# Editing an antibody Fv against a pentatricopeptide repeat protein

The starting design is an antibody Fv whose heavy chain lies across helices of the target, a pentatricopeptide repeat-containing protein from rosids (possibly one domain of it). The light chain sits at the edge of the site.

Target: MSDKNVLTWTAMVTGLAIHGRGKEAIRLLDLMRVCDVKPNAVTFSSLFSACCHAGLVEEGLGLFDNMKSKWDLEPNIQHYGCIVDLLGRAGHLNEAYEFIMGMPVKPDAILWRSLLSACNVHEDVVMVRRWGRSSSSYSQS

Starting design: VH: QVQLVQSGGGVVQPGRSLKLSCLASGYTFTYSWMNWVKQRPGRGLEWIGRIWPSINLIHYNQDFKDRFTISRDKSKNTLYLQMNSLRPEDTAVYYCARLYNDGLADWGQGTLVTVSS VL: DIQMTQSPSTLSASVGDRVTITCKASENIDYKLSWYQQKPGKAPKLLIYGASSLQTGVPSRFSGSGSGTDFTLTISSLQPDDFATYYCGQNYGPTITFGQGTKVEVK

Modelled complex:
Amino acid sequence: MSDKNVLTWTAMVTGLAIHGRGKEAIRLLDLMRVCDVKPNAVTFSSLFSACCHAGLVEEGLGLFDNMKSKWDLEPNIQHYGCIVDLLGRAGHLNEAYEFIMGMPVKPDAILWRSLLSACNVHEDVVMVRRWGRSSSSYSQS
Amino acid sequence: QVQLVQSGGGVVQPGRSLKLSCLASGYTFTYSWMNWVKQRPGRGLEWIGRIWPSINLIHYNQDFKDRFTISRDKSKNTLYLQMNSLRPEDTAVYYCARLYNDGLADWGQGTLVTVSS
Amino acid sequence: DIQMTQSPSTLSASVGDRVTITCKASENIDYKLSWYQQKPGKAPKLLIYGASSLQTGVPSRFSGSGSGTDFTLTISSLQPDDFATYYCGQNYGPTITFGQGTKVEVK
Repeated sequence: MSDKNVLTWTAMVTGLAIHGRGKEAIRLLDLMRVCDVKPNAVTFSSLFSACCHAGLVEEGLGLFDNMKSKWDLEPNIQHYGCIVDLLGRAGHLNEAYEFIMGMPVKPDAILWRSLLSACNVHEDVVMVRRWGRSSSSYSQS
Repeated sequence: QVQLVQSGGGVVQPGRSLKLSCLASGYTFTYSWMNWVKQRPGRGLEWIGRIWPSINLIHYNQDFKDRFTISRDKSKNTLYLQMNSLRPEDTAVYYCARLYNDGLADWGQGTLVTVSS
Repeated sequence: DIQMTQSPSTLSASVGDRVTITCKASENIDYKLSWYQQKPGKAPKLLIYGASSLQTGVPSRFSGSGSGTDFTLTISSLQPDDFATYYCGQNYGPTITFGQGTKVEVK
């Protein structure tokens, strides 16, 4: 498969995502499979953005499930961050915190700030305190 | 209120397989780290691995990765441990546990697996 | 993997004693240390999480302290119900590892 084909499909996914057409963006992934075009890490980042913007929590979680099982792609820190953002926007703040604590890559300061931003939106003071304790060692680097 | 009910243990011969079950209730199963822990008779605790069920994200202790498989059925709120090529040293009580508050806050009652003959 | 070393392995004590159990991590684990109590034939029970936070329903005679690599569980006045085995466990990385356990038994 040509890299230009993946870039074109990914640009289409991104375009649908910024216009709030999350379900159509997800259907493009199915079309990529039918057309024998392998998605890459950027394709999935765009799909997760589409899910976050459209409030498609279960669909986004399903896409993450498929990255390794269906496409043999290892999620990176940005993809884990998308799951945190998805859970946080849906108000699952406790679950987002617990996810960070057990994920197989070390969280960075940007990830923790994303959770804090979600806590402020949902006015969750308990999570702000937990964030402060958990992020102290990362903020110094 | 959180309950983890285990089943599927028993006595098996070396080289055989066994699948353990852990039925979860009282919390959102799919949005929690679920763990398996081994304890040999008279020994300490040994972590096998964990799963985040909603995305099937699994991380293993390397000592178990080749023979043990963690899985789940989201519709049944059930966690599984598939144990293959069993050895006498796999004789142990196996616990499922939920990670919460930065610790293993909720535990199943344990399932005894005996590998002998 | 992060190794957890507990001391002592066995501790003989009487009701009313102050009991101290230590746990040392092979590398900095910040505050990601938990303490568990286990009685024969029973599942472990979480006592302390985040090094020093008391789990709901755990008596206040239990306390935890430390950060980084050195951690301590203290029972201020041992009760008959406290004769058990105690484990520390870390949850800093993607893997969980436990100390080898400390058995607190009747003197």

Residues are numbered sequentially along each chain. All structures and outcomes here are computed predictions, not laboratory measurements.

Heavy Tyr31, Trp33, Trp52, Ile55 and Leu57 cover a largely nonpolar patch that includes target Leu61, Phe64, Leu87 and Phe99. Target Glu58, Asp65, Glu95 and Glu98 border it with negative charge.

## Heavy Tyr31Asn

Problem: Heavy Tyr31, in CDR-H1, hydrogen-bonds to target Glu58 and rests against Leu61, Leu87, His92 and Glu95. Does Tyr31Asn make this Fv a weaker binder?

Solution: Yes, it is predicted to be weaker. The mutant cannot be placed reliably on the target. Asparagine is probably too short to span the surface that tyrosine covers.

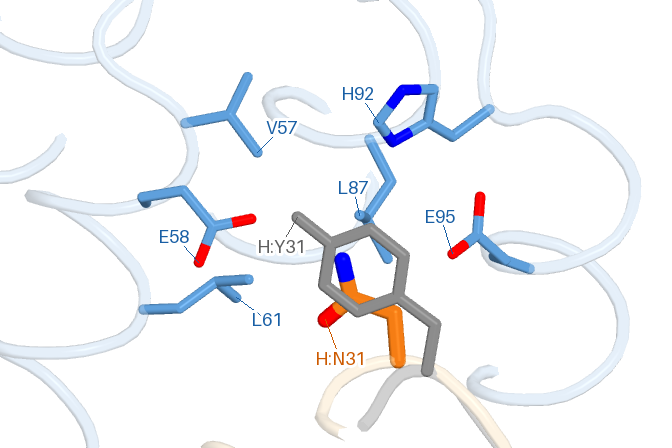
Heavy Tyr31Asn near target Glu58, Leu61, His92 and Glu95, with the old side chain gray, the new one orange and target residues blue. Only one of the repeated predictions is pictured each time, with dashes for its possible hydrogen bonds; the description keeps to bonds found in a majority of the models.

## Heavy Leu57Met

Problem: Heavy Leu57, in CDR-H2, lies against target Tyr80 and Phe99. Would you expect Leu57Met to help the Fv engage the target?

Solution: No, it is expected to hinder engagement. No dependable binding mode emerges. Both residues are nonpolar, so leucine's branched, less flexible shape may be what suits these rings.

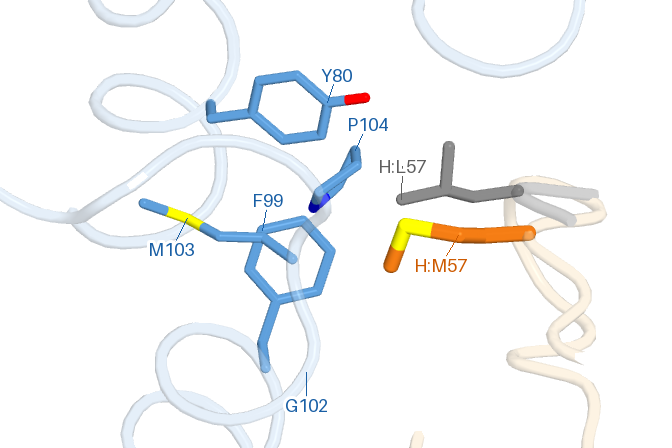
Heavy Leu57Met beside target Tyr80 and Phe99.

## Heavy Asn56Glu

Problem: Heavy Asn56, in CDR-H2, grazes target Asp65. Can you advise whether Asn56Glu weakens or strengthens the grip?

Solution: It weakens the predicted grip. The mutant's position on the target is uncertain, and repulsion between the new glutamate and target Asp65 is a plausible cause.

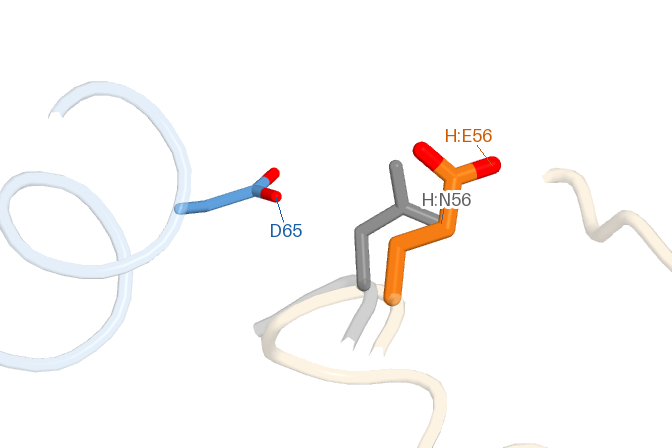
Heavy Asn56Glu near target Asp65.

## Heavy Ser54Phe

Problem: Heavy Ser54, in CDR-H2, brushes target Leu61 and Asp65. What is your verdict on Ser54Phe: a help, a hindrance or neither?

Solution: A predicted hindrance. No convincing complex forms, perhaps because a phenyl ring has no room so close to the target helix.

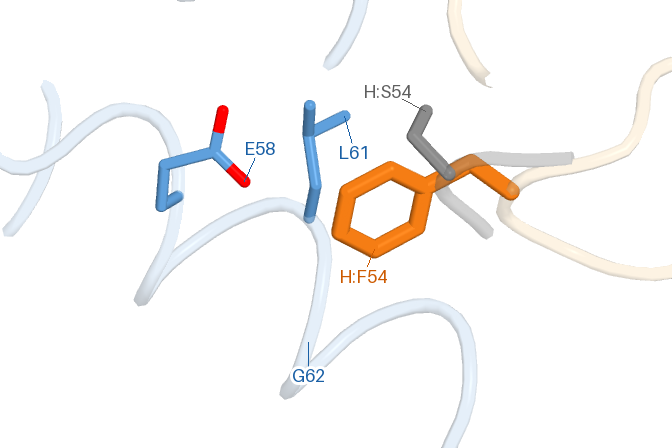
Heavy Ser54Phe near target Glu58, Leu61 and Gly62.

## Heavy Trp52Lys

Problem: Heavy Trp52, in CDR-H2, presses against target Glu95, Glu98 and Phe99. Is Trp52Lys worth synthesizing for tighter binding?

Solution: No, it is predicted to bind worse. Its docking is unreliable. Lysine could pair with the glutamates, but that apparently cannot replace a broad ring against target Phe99.

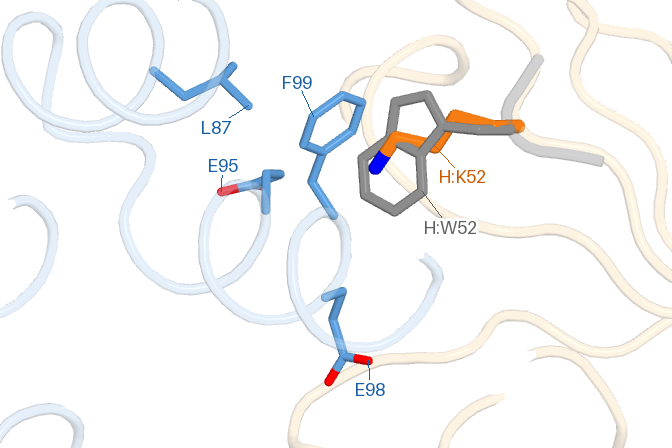
Heavy Trp52Lys among target Leu87, Glu95, Glu98 and Phe99.

## Light Tyr92Asn

Problem: Light Tyr92, in CDR-L3, only skims target Lys106. Does Tyr92Asn make the Fv a weaker binder?

Solution: No, predicted binding is about unchanged, and the starting design remains the running best. Asparagine finds no lasting partner. Heavy Trp33 loses its hydrogen bond to the target Phe99 backbone and its contact with Met103, while light Pro94 leaves target Pro104. These contacts seem to matter little.

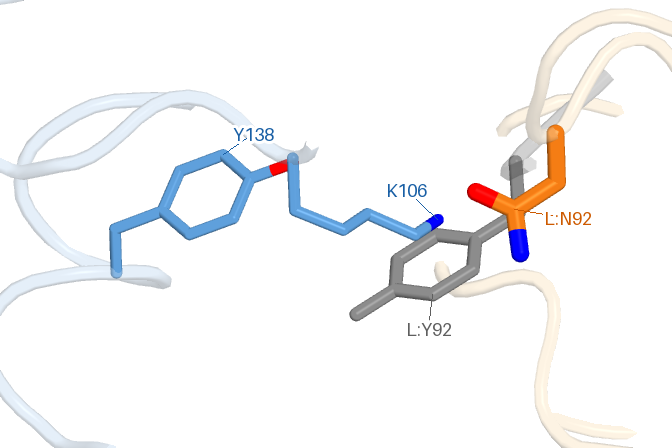
Light Tyr92Asn near target Lys106 and Tyr138.

## Light Asp30His

Problem: Light Asp30, in CDR-L1, has glancing contact with target Arg133, Ser134 and Ser137. Would you expect Asp30His to help engagement?

Solution: No, modelled engagement seems unaffected, and the edit is not kept. Histidine settles against target Ser137, probably too small and peripheral a contact to count.

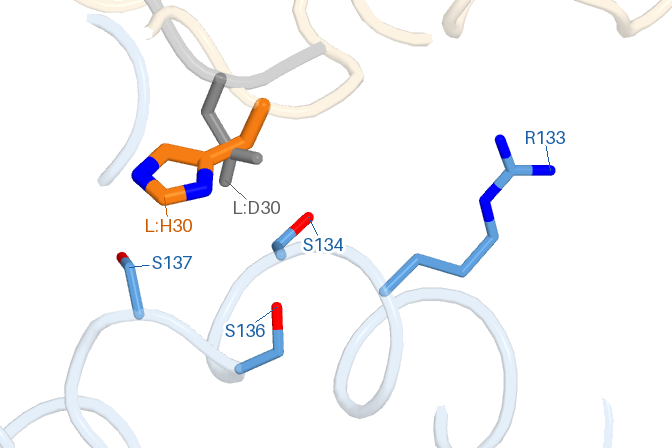
Light Asp30His near target Arg133, Ser134 and Ser137.

## Heavy Ser54Ala

Problem: Heavy Ser54 sits at the margin of target Leu61 and Asp65. Does Ser54Ala weaken or strengthen the grip?

Solution: It strengthens the predicted grip, and this mutant becomes the running best. Alanine touches target Leu61 only lightly. Heavy Trp52 loses contact with target Glu98, and heavy Tyr100 loses its hydrogen bond to target Asn94. The contacts do not explain the gain, though shedding a hydroxyl beside a leucine may help.

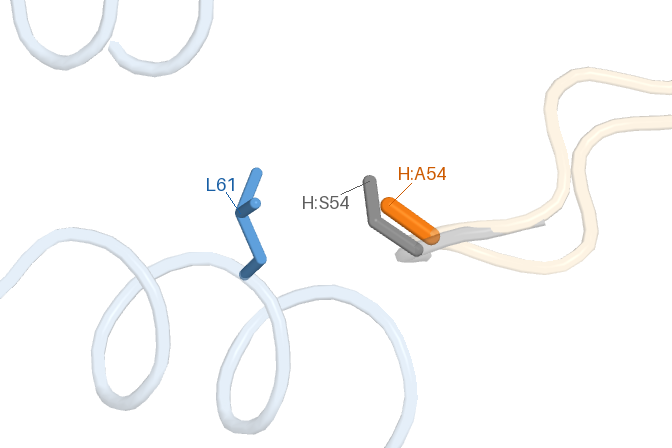
Heavy Ser54Ala beside target Leu61.

## Heavy Ser32Gln and light Pro94Leu

Problem: In the running best, neither heavy Ser32 (CDR-H1) nor light Pro94 (CDR-L3) touches the target consistently. Are Ser32Gln and Pro94Leu together a help, a hindrance or neither?

Solution: A predicted help, and both are carried forward. Heavy Gln32 hydrogen-bonds to target Glu95, and light Leu94 lies against target Gly102. Heavy Trp52 gains target Leu61, while heavy Trp33 loses its packing with target Phe99 and Met103. The longer side chains may close gaps, but neither edit can be credited alone.

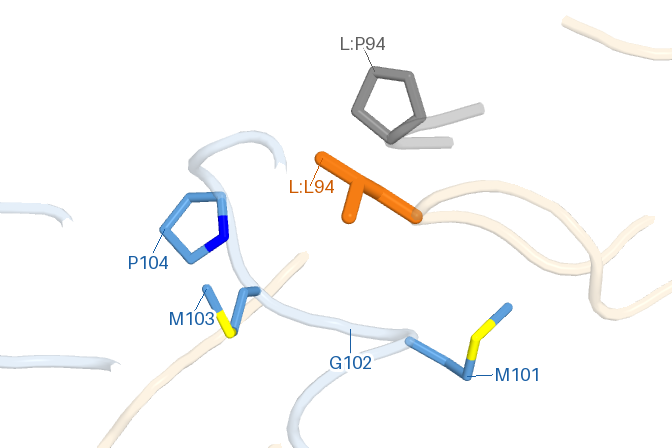
Light Pro94Leu near target Met101, Gly102, Met103 and Pro104.

## Heavy Ala54Gly

Problem: Heavy Ala54 now nestles against target Leu61. Is Ala54Gly worth synthesizing for tighter binding?

Solution: Probably not, as predicted binding looks unchanged, so alanine stays. Glycine just brushes target Leu61, Gly62 and Asp65. The hydrogen bond to target Glu58 passes from heavy Tyr31 to Thr30, heavy Trp52 trades target Leu61 for Glu95, and light Leu94 reaches target Pro104. Being small and lacking a hydroxyl may matter more here than having a methyl group.

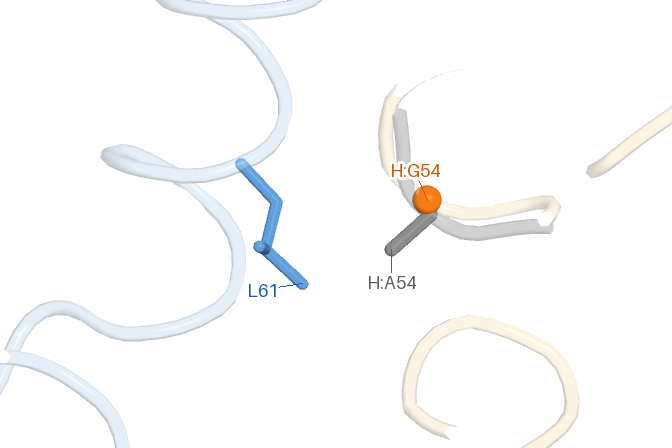
Heavy Ala54Gly beside target Leu61.

## Heavy Tyr100Leu

Problem: Heavy Tyr100, in CDR-H3, now only grazes target Asn94 and Glu98. Does Tyr100Leu make the Fv a weaker binder?

Solution: No, computed binding is about the same, and tyrosine stays. Leucine makes equally faint contact with the same residues, suggesting that the ring contributes little in this design.

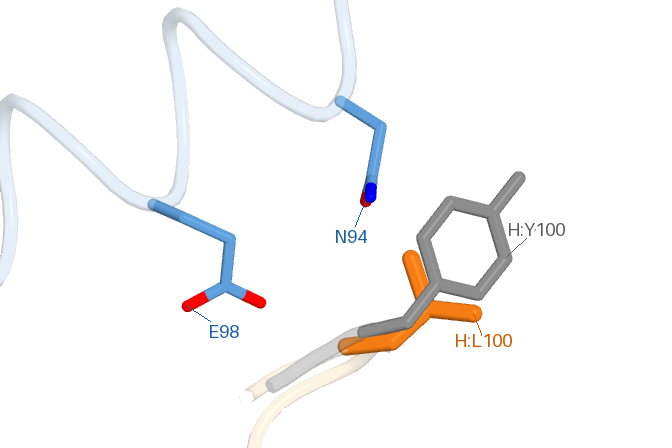
Heavy Tyr100Leu near target Asn94 and Glu98.

## Heavy Tyr31Arg

Problem: Heavy Tyr31 hydrogen-bonds to target Glu58 and also covers Val57, Leu61, His92 and Glu95. Would you expect Tyr31Arg to help engagement?

Solution: Yes, it is predicted to help, and the mutant becomes the running best. Arginine forms salt bridges with target Glu58 and Glu95, hydrogen-bonds to His92 and still lies against Leu61. It probably preserves the reach that asparagine lacks while adding a charge suited to this acidic spot.

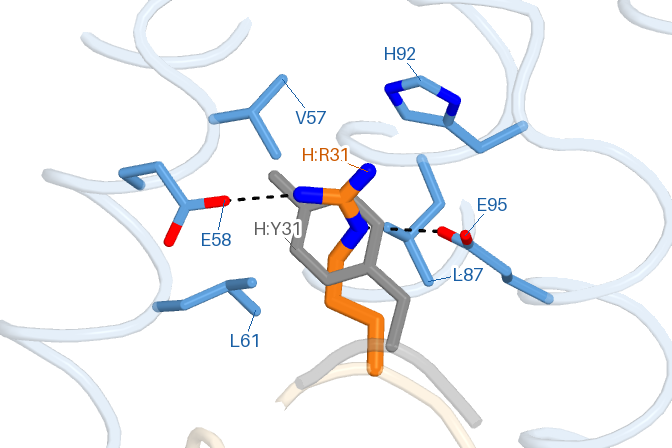
Heavy Tyr31Arg among target Glu58, Leu61, His92 and Glu95.

## Heavy Ile55Val and light Tyr31Ser

Problem: Heavy Ile55 (CDR-H2) fits against target Leu61, Phe64 and Phe99, and light Tyr31 (CDR-L1) leans on target Arg133. Do Ile55Val and Tyr31Ser together weaken or strengthen the grip?

Solution: Neither, as the predicted grip is essentially unchanged, and the pair is not kept. Valine holds target Leu61 and Phe64 but loses Phe99, while serine has no stable partner. The remaining nonpolar contact appears sufficient.

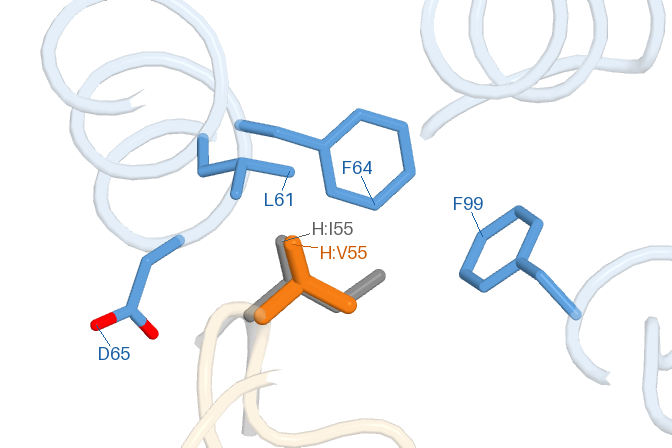
Heavy Ile55Val near target Leu61, Phe64 and Phe99.

## Heavy Tyr100Leu and light Leu94Ile

Problem: Heavy Tyr100 skims target Asn94 and Glu98, and light Leu94 rests on target Gly102. What is your verdict on Tyr100Leu with Leu94Ile?

Solution: Neither a help nor a hindrance to predicted binding, so the running best stands. Heavy Leu100 keeps the same faint contacts, and light Ile94 brushes target Gly102, Met103 and Pro104. This loop seems to accept either branched side chain.

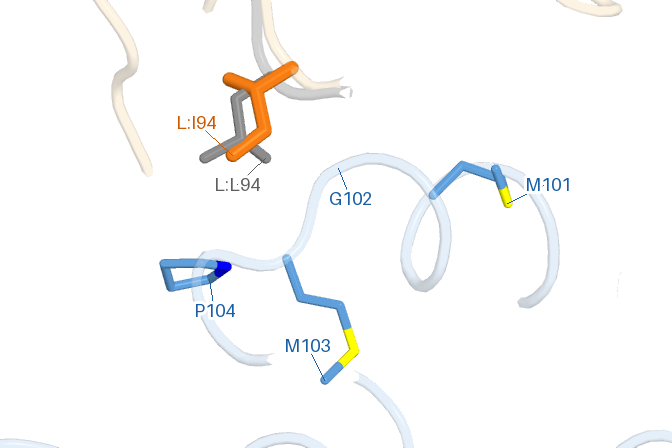
Light Leu94Ile near target Gly102, Met103 and Pro104.

## Heavy Leu99Phe

Problem: Heavy Leu99, in CDR-H3, hardly reaches target Glu98. Is Leu99Phe worth synthesizing for tighter binding?

Solution: Probably not, since modelled binding looks unchanged, and leucine stays. Phenylalanine meets target Glu98 more fully, and heavy His59 gains packing with target Gly102. A nonpolar ring may earn little from covering a charged residue.

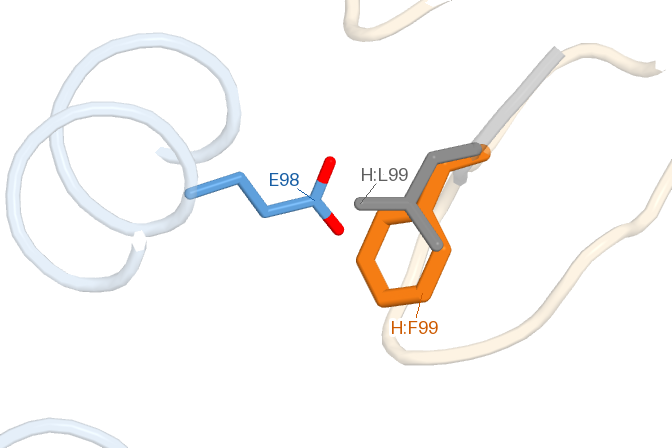
Heavy Leu99Phe beside target Glu98.

## Heavy Thr28Tyr and heavy His59Thr

Problem: Heavy Thr28 (CDR-H1) grazes target Glu95. Heavy His59 (CDR-H2) hydrogen-bonds to the target Gly102 backbone and lies against Pro104. Do Thr28Tyr and His59Thr make the Fv a weaker binder?

Solution: Yes, it is predicted to be weaker, and both edits are dropped. Tyrosine still only grazes target Glu95, while threonine lacks the hydrogen bond and just brushes Gly102 and Pro104. Light Leu94 also leaves target Gly102, though heavy Trp33 regains target Phe99 and Met103 and heavy Leu57 regains target Tyr80. A looser hold on the loop may be responsible, but neither edit is tested alone.

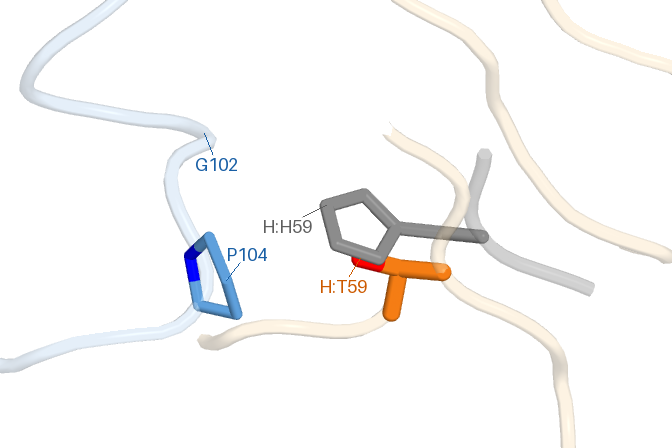
Heavy His59Thr near target Gly102 and Pro104.

## Heavy Thr30Lys and heavy Leu57Ala

Problem: Heavy Thr30 (CDR-H1) brushes target Glu58, and heavy Leu57 sits against target Phe99 and Pro104. Would you expect Thr30Lys with Leu57Ala to help engagement?

Solution: No, the pair is predicted to hinder it and is not kept. Lysine finds no regular partner, and alanine only skims target Tyr80 and Phe99. Heavy Trp33 shifts its packing from target Glu98 to Phe99 and Met103, gaining a hydrogen bond to the Phe99 backbone. Heavy Ala54 loses target Leu61, and heavy His59 loses its bond to target Gly102. Removing leucine's bulk is a plausible cause, but the lysine may share responsibility.

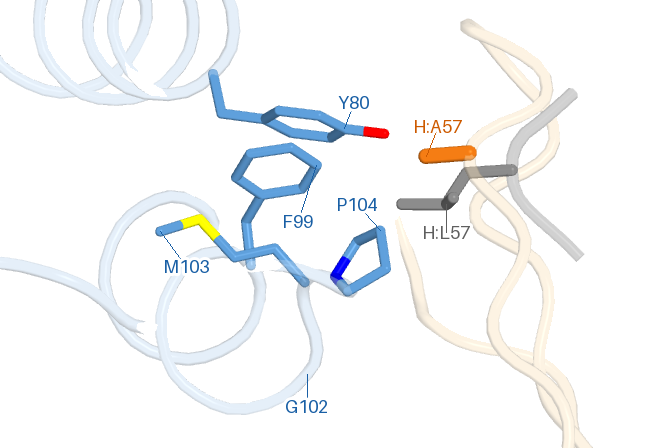
Heavy Leu57Ala near target Tyr80, Phe99 and Pro104.

## The final design

The best design overall carries heavy Tyr31Arg, Ser32Gln and Ser54Ala with light Pro94Leu. It is predicted to bind far better than the starting design, with a confidently modelled interface.

Final design: VH: QVQLVQSGGGVVQPGRSLKLSCLASGYTFTRQWMNWVKQRPGRGLEWIGRIWPAINLIHYNQDFKDRFTISRDKSKNTLYLQMNSLRPEDTAVYYCARLYNDGLADWGQGTLVTVSS VL: DIQMTQSPSTLSASVGDRVTITCKASENIDYKLSWYQQKPGKAPKLLIYGASSLQTGVPSRFSGSGSGTDFTLTISSLQPDDFATYYCGQNYGLTITFGQGTKVEVK

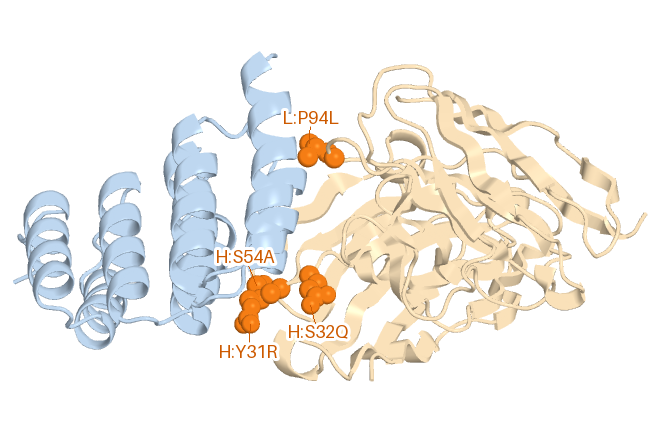
The final complex, with the target pale blue, the binder pale orange and side chains that differ from the start as orange spheres.

## What this target wants from a binder

The predictions favor nonpolar cover over target Leu61, Phe64, Leu87 and Phe99. That means a large aromatic at heavy 52, a branched side chain at heavy 55, leucine at heavy 57, and alanine or glycine at heavy 54.

At the acidic border they favor a long, positive side chain at heavy 31, reaching target Glu58 and Glu95. In the final model, heavy framework Arg72 and Lys74 also pair with target Asp65, while heavy Trp33 and the CDR-H3 backbone hydrogen-bond to target Glu98.

Heavy His59 and light Leu94 hold the target loop around Gly102. The evidence for them, and for heavy Gln32, comes from paired edits, and the glutamine's hydrogen bond does not appear in the final model. Heavy 99 and 100 and light 30 and 92 tolerate the edits tried without a predicted gain.

The predictions argue against a short polar residue at heavy 31, lysine at heavy 52, bulk at heavy 54, a negative charge at heavy 56, and even the mild change to methionine at heavy 57.